Student: Which residue stands out at this site on the target, a thioredoxin-like fold domain-containing protein?

Tutor: A phenylalanine on a helix, offering a hydrophobic patch amid many acidic side chains. The structures and binding changes we discuss all come from a computer model, not from measurement.

Student: The target sequence is: MASLIPPVNSHDHIAGGTSAATELVEYGDFQCPYCAAAFLIVKEVQQRAGETLKFVFRNFPLSESHEYAMDAALAAEAASRQGKYWEMFDALYSHQQLFSETLFSRLAKELDLDPEKFREDMEDNTLLSKVEADFESGVRSGVNGTPTFFINGKRYNGDYSLLTSAIPH

The starting design, a helical minibinder of 82 residues, is: RHRRRRRRRVRRFFRRLLRRLRRRLDEQGDDRYDEILEELEERMDAIGDDDGDDEEFFSVFREFLRVYRRIMDDIFERERRR

This is the structural model for those sequences.
Amino acid sequence: MASLIPPVNSHDHIAGGTSAATELVEYGDFQCPYCAAAFLIVKEVQQRAGETLKFVFRNFPLSESHEYAMDAALAAEAASRQGKYWEMFDALYSHQQLFSETLFSRLAKELDLDPEKFREDMEDNTLLSKVEADFESGVRSGVNGTPTFFINGKRYNGDYSLLTSAIPH
Amino acid sequence: RHRRRRRRRVRRFFRRLLRRLRRRLDEQGDDRYDEILEELEERMDAIGDDDGDDEEFFSVFREFLRVYRRIMDDIFERERRR
């Protein structure tokens, strides 16, 4: 039986109510088409649930298949260092079809990030280690593809298009 | 440039996963996978300099990830029984 390992902790990026009764964790890849579809569904769930939902995204880049998946994960982590994790999260999925060597710096500029700090953070081994640790935690939790969801620490095995029905509001 | 940076990051990740996997197998005295892991390591190391074919490089990494997941599932199964 696959449980979320580790449980949500202070190293996670949390959206919504920090004391929410329902916790939704996604292991995802910013270059995965299924994750881009799920992104829209998660936004609907978040809108309906408001402060009763805590949402966490953990990196699971399929680097063997997706040329820019690691770059995108690092871009979100770098943006977090300037207080813009969720803004970059949204921008990455909104521009998934445009991923290129130069897109991430353009998004950082649109979000008013310090461009030199962003560039340095994209090459920071500490952030790379965070992404790698997320991936390893996914394997420990039984993740074998993206997107994979956990509700209150238990793997959600349903169709992600049905998450709206699975999450109280 | 981007291609070279991507290979470096994937190789770093490969080595991290391989090192941790070997440590876990050693803790269990399990040598069943030594030959396949050594072969994958040799293949990964051989591609890094002047081979321009990303398909071969990522094919090796993809194969490694399949083996890695299989072994980790086996390890988790054994740990649950303790």
């Amino acid at each position: 039986m696959a449980s979320l390992i580790p449980p949500v902790n202070s190293h996670d990026h949390i959206a919504g109510g920090t004391s929410a009764a329902t916790e939704l964790v996604e292991y995802g890849d910013f270059q995965c088409p299924y994750c881009a579809a799920a992104f829209l569904i998660v936004k609907e769930v978040q809108q309906r649930a408001g402060e009763t939902l805590k949402f966490v995204f953990r990196n699971f880049p399929l680097s063997e298949s997706h040329e820019y998946a690691m770059d995108a994960a690092l871009a979100a982590e770098a943006a977090s260092r300037q207080g813009k994790y969720w803004e970059m999260f949204d921008a990455l999925y909104s521009h998934q079809q445009l991923f290129s060597e130069t897109l991430f710096s353009r998004l950082a500029k649109e979000l008013d990030l310090d461009p030199e700090k962003f560039r340095e953070d994209m090459e920071d081994n500490t952030l790379l280690s965070k992404v790698e640790a997320d991936f390893e935690s996914g394997v420990r939790s039984g993740v074998n593809g993206t997107p994979t969801f956990f509700i209150n620490g238990k793997r959600y095995n349903g169709d992600y298009s049905l998450l709206t029905s699975a999450i109280p509001h | 440039r981007h291609r070279r940076r991507r290979r470096r990051r994937v190789r770093r990740f490969f080595r991290r996963l391989l090192r941790r996997l070997r440590r876990r197998l050693d803790e269990q005295g399990d040598d069943r996978y030594d030959e396949i892991l050594e072969e994958l390591e040799e293949r990964m190391d051989a591609i890094g300099d002047d081979d321009g074919d990303d398909e071969e490089f990522f094919s090796v990494f993809r194969e490694f990830l399949r083996v890695y997941r299989r072994i980790m599932d086996d390890i988790f199964e054994r740990e649950r029984r303790r």

So that phenylalanine is target F135. What does the binder edit D54E do?

Tutor: It is predicted to diminish binding. Binder D54, in helix 3, has no steady target contact, yet with glutamate the model cannot place the binder reliably. The contacts don't explain this. The starting design remains the parent sequence, our basis for comparison.

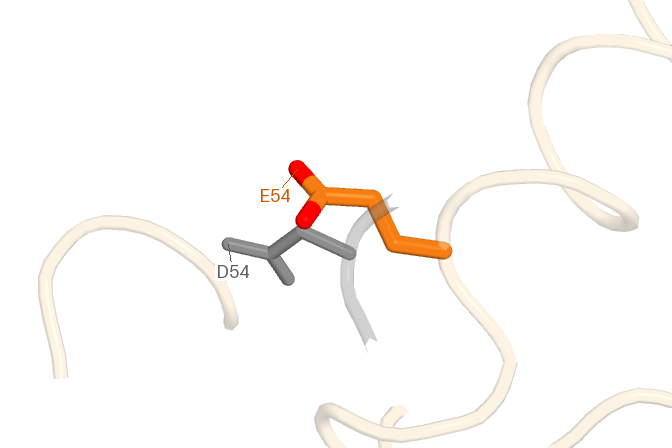
D54E, with no target residue close enough to draw; close-ups show the old side chain in gray, the new in orange and target residues in blue. Only one of the repeated predictions is pictured each time, with dashes for its possible hydrogen bonds; only those that persist from model to model count as bonds in the text.

Student: What about R9K, in helix 1?

Tutor: That variant is far less likely to bind, by the model. Binder R9 forms salt bridges with target D71 and E123, rests against L74 and hydrogen-bonds to the M122 backbone. Lysine keeps the charge but yields no dependable pose, so charge alone seems insufficient in this background.

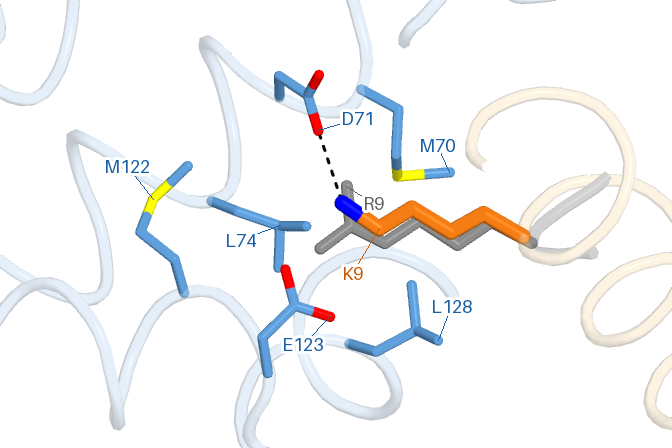
R9K beside target D71, L74, M122 and E123.

Student: And R9H?

Tutor: Predicted binding is weaker, and the placement is uncertain. Histidine is shorter and mostly neutral, so it probably cannot bridge target D71 and E123.

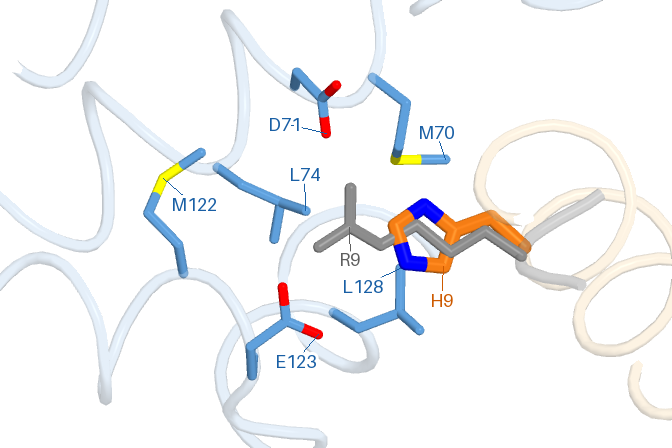
R9H near target D71, L74, M122 and E123.

Student: How does R9S fare?

Tutor: It is expected to be a much weaker binder, with no trustworthy pose. Serine has neither the charge for the target's acids nor, presumably, the length to reach L74. The parent sequence keeps R9.

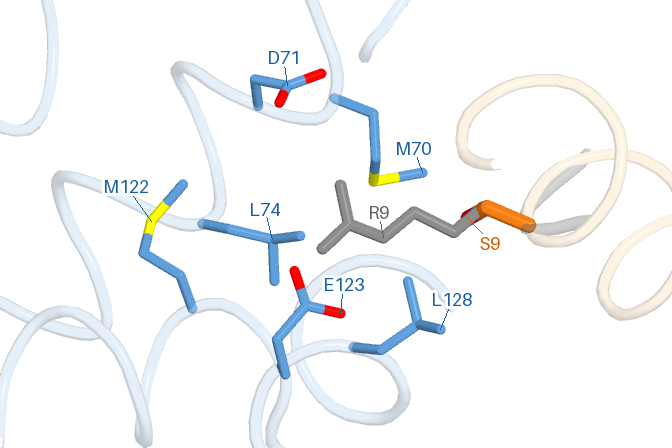
R9S, laid onto the earlier design's pose, with target D71, L74, M122 and E123.

Student: What happens with H2Q/F76Q?

Tutor: The pair is predicted to diminish binding greatly, and is discarded. Binder H2, early in helix 1, lies against target E67, Y68 and E101, while binder F76, in helix 3, leans on target R140. With both rings replaced, the model finds no settled arrangement. We cannot tell which edit is responsible.

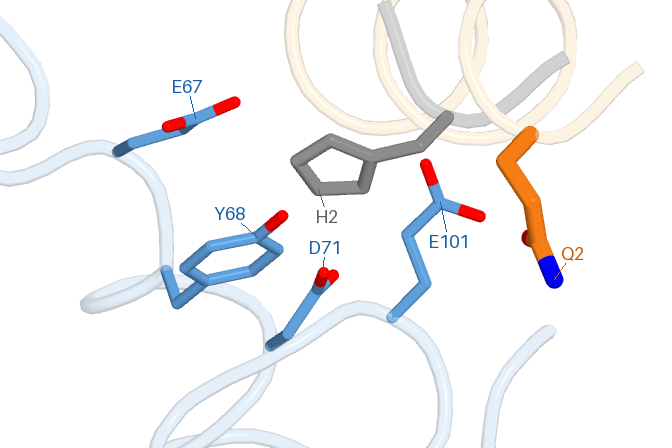
H2Q with target E67, Y68, D71 and E101.

Student: And H2Y/R16L?

Tutor: This is expected to be a stronger binder, and becomes the parent sequence. Binder Y2 keeps the histidine's neighbors and adds hydrogen bonds to target D71 and the E67 backbone. Binder L16 gives up arginine's salt bridges to target E132 and E136, packing against L128 and E132 instead.

Nearby, binder F13 gains target M70 and V131, while binder R12 trades hydrogen bonds to N125 and S129 for a salt bridge that E123 previously made with binder R5. Closer hydrophobic packing may outweigh the lost salt bridges, but neither edit can take the credit alone.

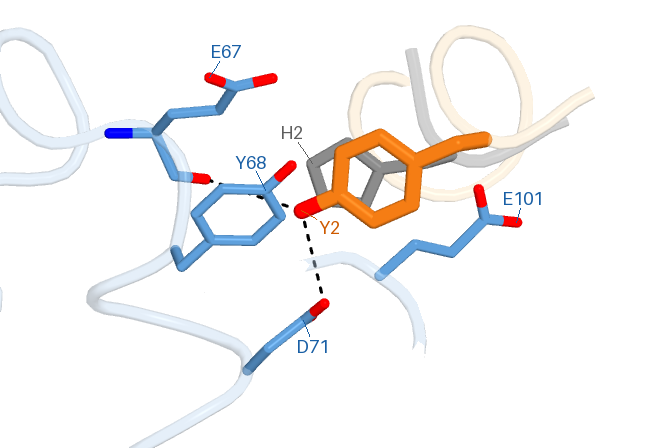
H2Y with target E67, Y68, D71 and E101.

Student: What does F13M do?

Tutor: Predicted binding is much weaker. Binder F13, in helix 1, nestles among target M70, L128, V131, E132 and F135; methionine retains only E132 and F135. Binder R9 also leaves target L74, and binder L16 leaves L128. A broad, rigid ring apparently fills this patch better than a slender, flexible chain, so F13 stays.

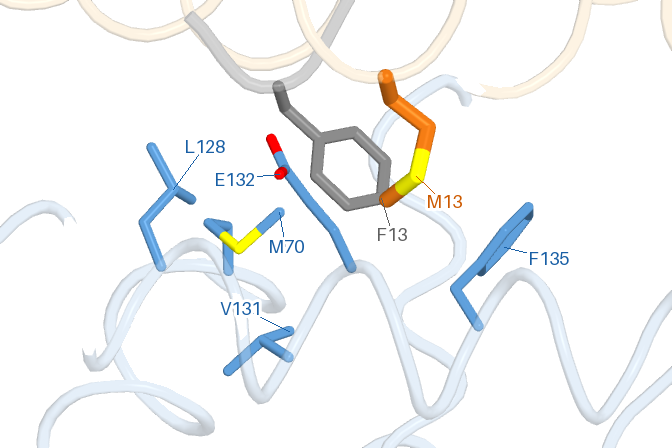
F13M among target M70, L128, V131, E132 and F135.

Student: How about R6H/R69Y?

Tutor: The model makes this variant less likely to bind. Binder H6 still touches target E67 but lacks arginine's hydrogen bond to the S63 backbone. In helix 3, binder Y69 keeps target V139 but loses N144 and the hydrogen bond to the V143 backbone. Arginine's reach may suit these target loops, though the edits aren't separated. Neither is kept.

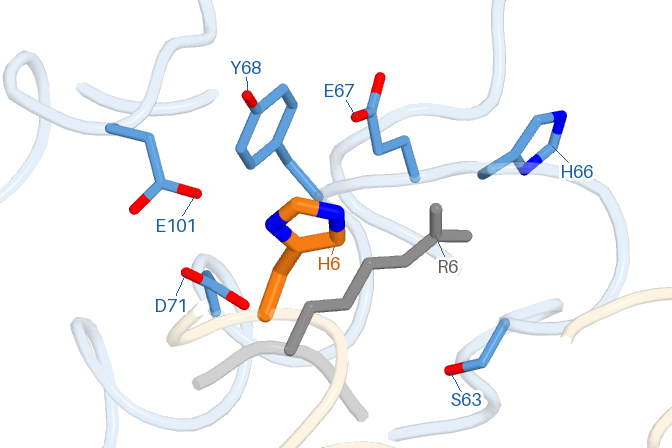
R6H near target S63, H66 and E67.

Student: And R62Q?

Tutor: It is predicted to diminish binding sharply. Binder R62, in helix 3, lies along target E64 and hydrogen-bonds to its backbone. With glutamine, the model is unsure where the binder sits. Glutamine can donate hydrogen bonds too, so arginine's length or charge may be what this acidic loop needs.

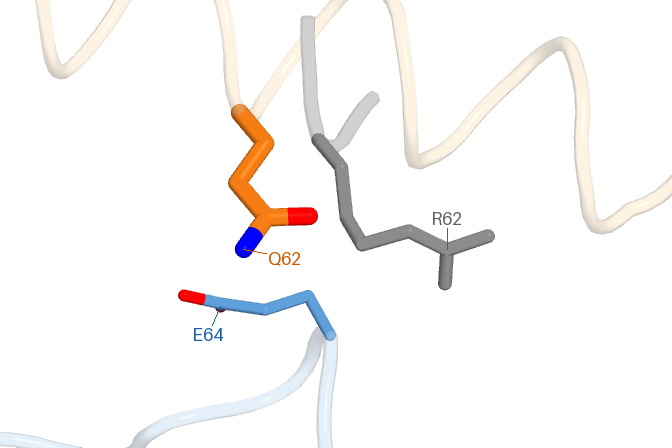
R62Q beside target E64.

Student: What comes of Q28E?

Tutor: Predicted binding is about the same. At this position in binder helix 1, neither side chain makes lasting contact with the target, which may be why the added charge matters little. The parent sequence is unchanged.

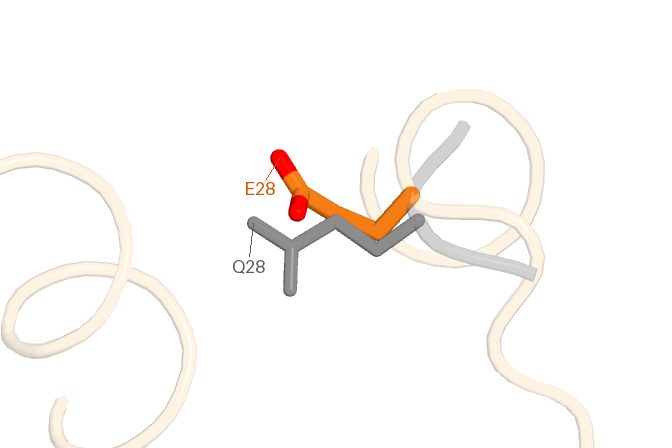
Q28E, with no target residue near enough to draw.

Student: What about Y68H on the binder?

Tutor: It is about as likely to bind, by the model. Tyrosine and histidine both rest on target V139 from helix 3, suggesting that a smaller ring suffices. The edit is not carried forward.

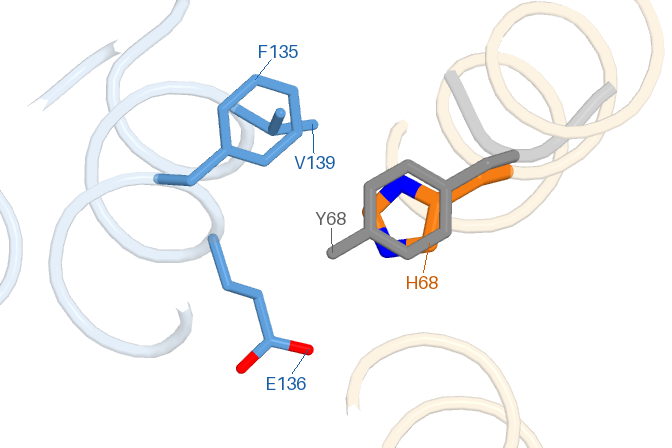
Y68H with target F135, E136 and V139.

Student: And F61Y?

Tutor: That edit is predicted to boost binding, and joins the parent sequence. Binder F61, in helix 3, packs against target S63 and E64, whereas tyrosine only grazes E64. A hydroxyl might suit these polar surroundings, but the contacts don't account for the gain.

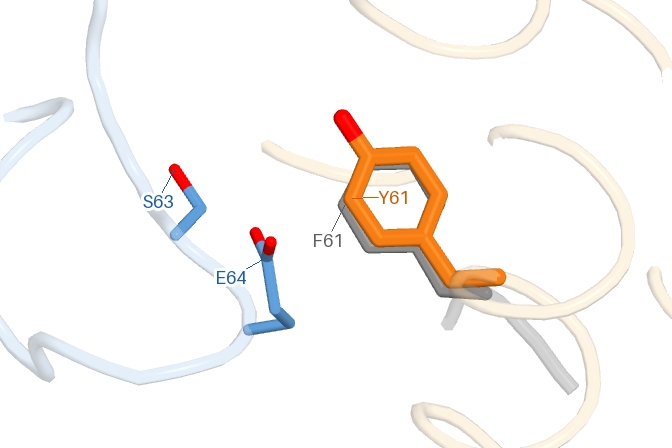
F61Y near target S63 and E64.

Student: How does Y2P fare?

Tutor: Predicted binding hardly changes. Proline keeps target E101 but loses the tyrosine's packing with E67 and Y68, while binder R9 picks up target M70. Proline is often tolerated at the start of a helix, and the ring's contacts appear dispensable here. That also cautions against crediting Y2 for the earlier gain. The parent sequence retains it.

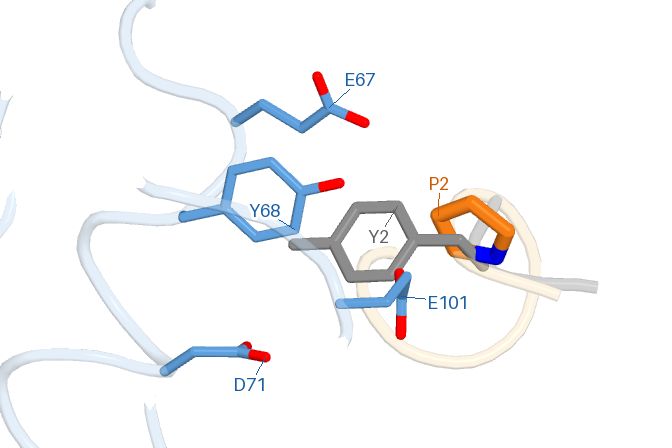
Y2P with target E67, Y68, D71 and E101.

Student: What does R9K do in the present parent sequence?

Tutor: Here it is expected to give a stronger binder, and it is kept. Lysine preserves the salt bridges to target D71 and E123 and the packing on L74, and makes a hydrogen bond to the M122 backbone that arginine lacks in this parent. Binder Y2 also regains a hydrogen bond to target D71.

The same edit fared badly before H2Y/R16L and F61Y arrived. Perhaps those seat the helix so that lysine fits. An edit's predicted effect can reverse with its background.

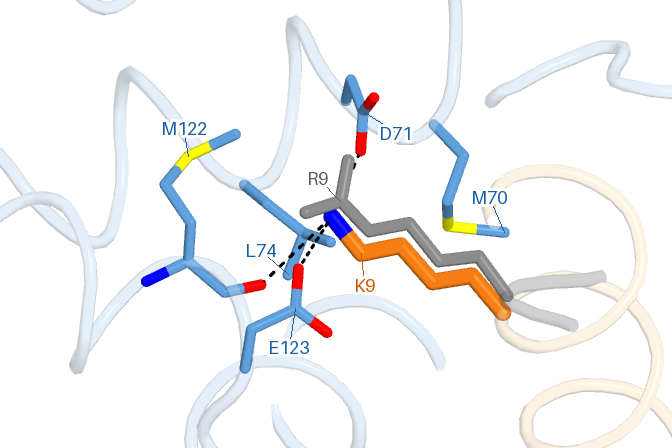
R9K with target M70, D71, L74, M122 and E123.

Student: What about R80E?

Tutor: It is expected to bind about as well as the parent sequence, which stays as it is. Binder R80, near the end of helix 3, touches target R140 and S141; glutamate holds no steady contact. That packing seems to contribute little.

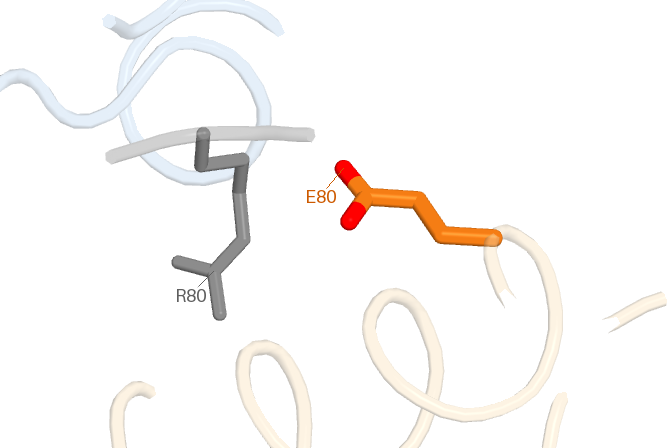
R80E, with the old binder laid onto the new pose and no target residue close enough to draw.

Student: And R24L?

Tutor: This variant is more likely to bind, by the model, and becomes the parent sequence. Binder R24, in helix 1, forms a salt bridge with target E136 but also sits near the positive R140. Leucine engages neither, and binder R20 shifts its packing from target E132 to E136. Relieving the repulsion plausibly outweighs losing the salt bridge.

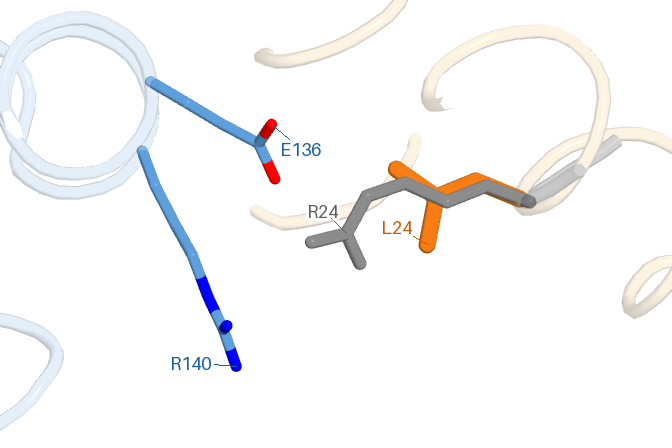
R24L near target E136 and R140.

Student: What happens with A46G/F76R?

Tutor: Predicted binding stays roughly level, so neither is kept. Binder position 46, in helix 2, has no stable target contact either way. Binder R76 merely brushes target V139, R140 and G142, where phenylalanine packed on R140. Binder R69 also loses its packing on V139, and binder R80 on R140 and S141.

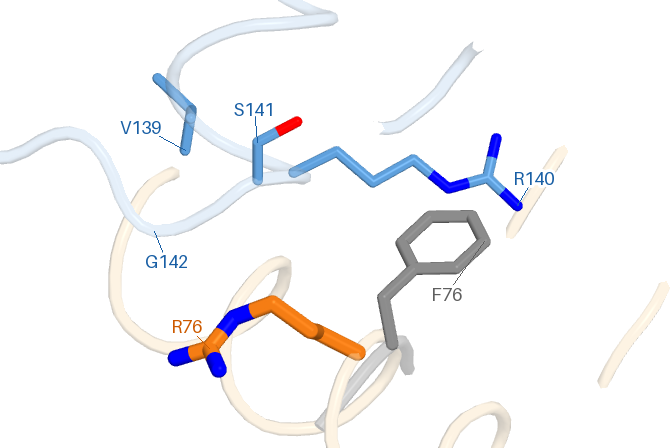
F76R with target V139, R140, S141 and G142.

Student: And F76R alone?

Tutor: Again, predicted binding is essentially unchanged, and the edit is left out. Arginine now hydrogen-bonds to the target V139 backbone, perhaps offsetting the same packing losses at binder R69 and R80. The ring at 76 seems replaceable, and A46G appears to have made little difference.

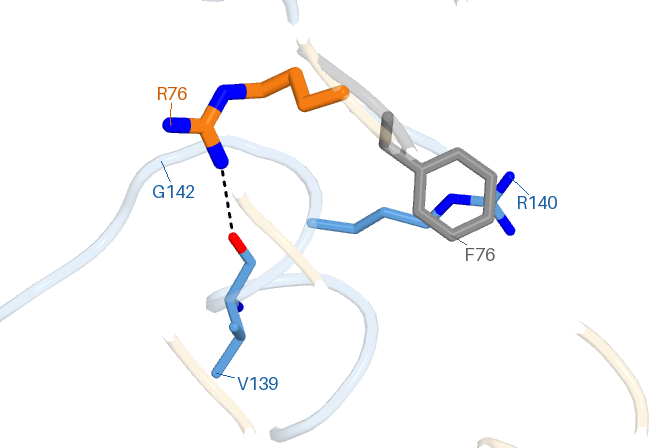
F76R with target V139, R140 and G142.

Student: Which design is best overall?

Tutor: The one carrying H2Y/R9K/R16L/R24L/F61Y. It is expected to be a much stronger binder than the start, and the model is confident in its interface.

Its sequence is: RYRRRRRRKVRRFFRLLLRRLRRLLDEQGDDRYDEILEELEERMDAIGDDDGDDEEFFSVYREFLRVYRRIMDDIFERERRR

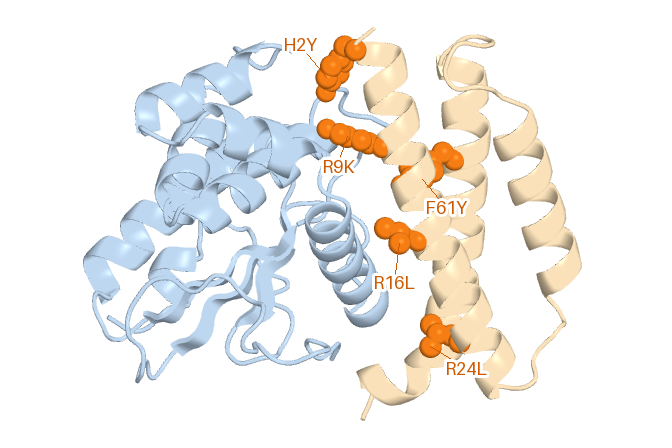
The whole final complex, with the target pale blue, the binder pale orange and side chains that differ from the start as orange spheres.

Student: So what does this target want from a binder?

Tutor: The predictions favor a hydrophobic center flanked by well-placed positive charges. On binder helix 1, they favor phenylalanine at 13 against target M70, V131 and F135. Leucine at 16 packs alongside on target L128, though it arrived together with Y2. Position 9 needs a long, positive side chain for target D71 and E123: arginine in the starting background, lysine in the later one. Binder R20 pairs with target E136.

On helix 3, they favor tyrosine at 61 and arginine at 62 beside target E64. Binder R6 and R69 reach the backbone of target loops and are worth retaining, although they were only changed together. Binder positions 2, 28, 68, 76 and 80 each tolerate at least one substitution.

The predictions argue against short, uncharged residues at 9, methionine at 13, glutamine at 62 and, for unclear reasons, glutamate at 54. They also favor leucine over arginine at 24, next to target R140: even on this acidic target, a positive charge has to suit its immediate neighbors.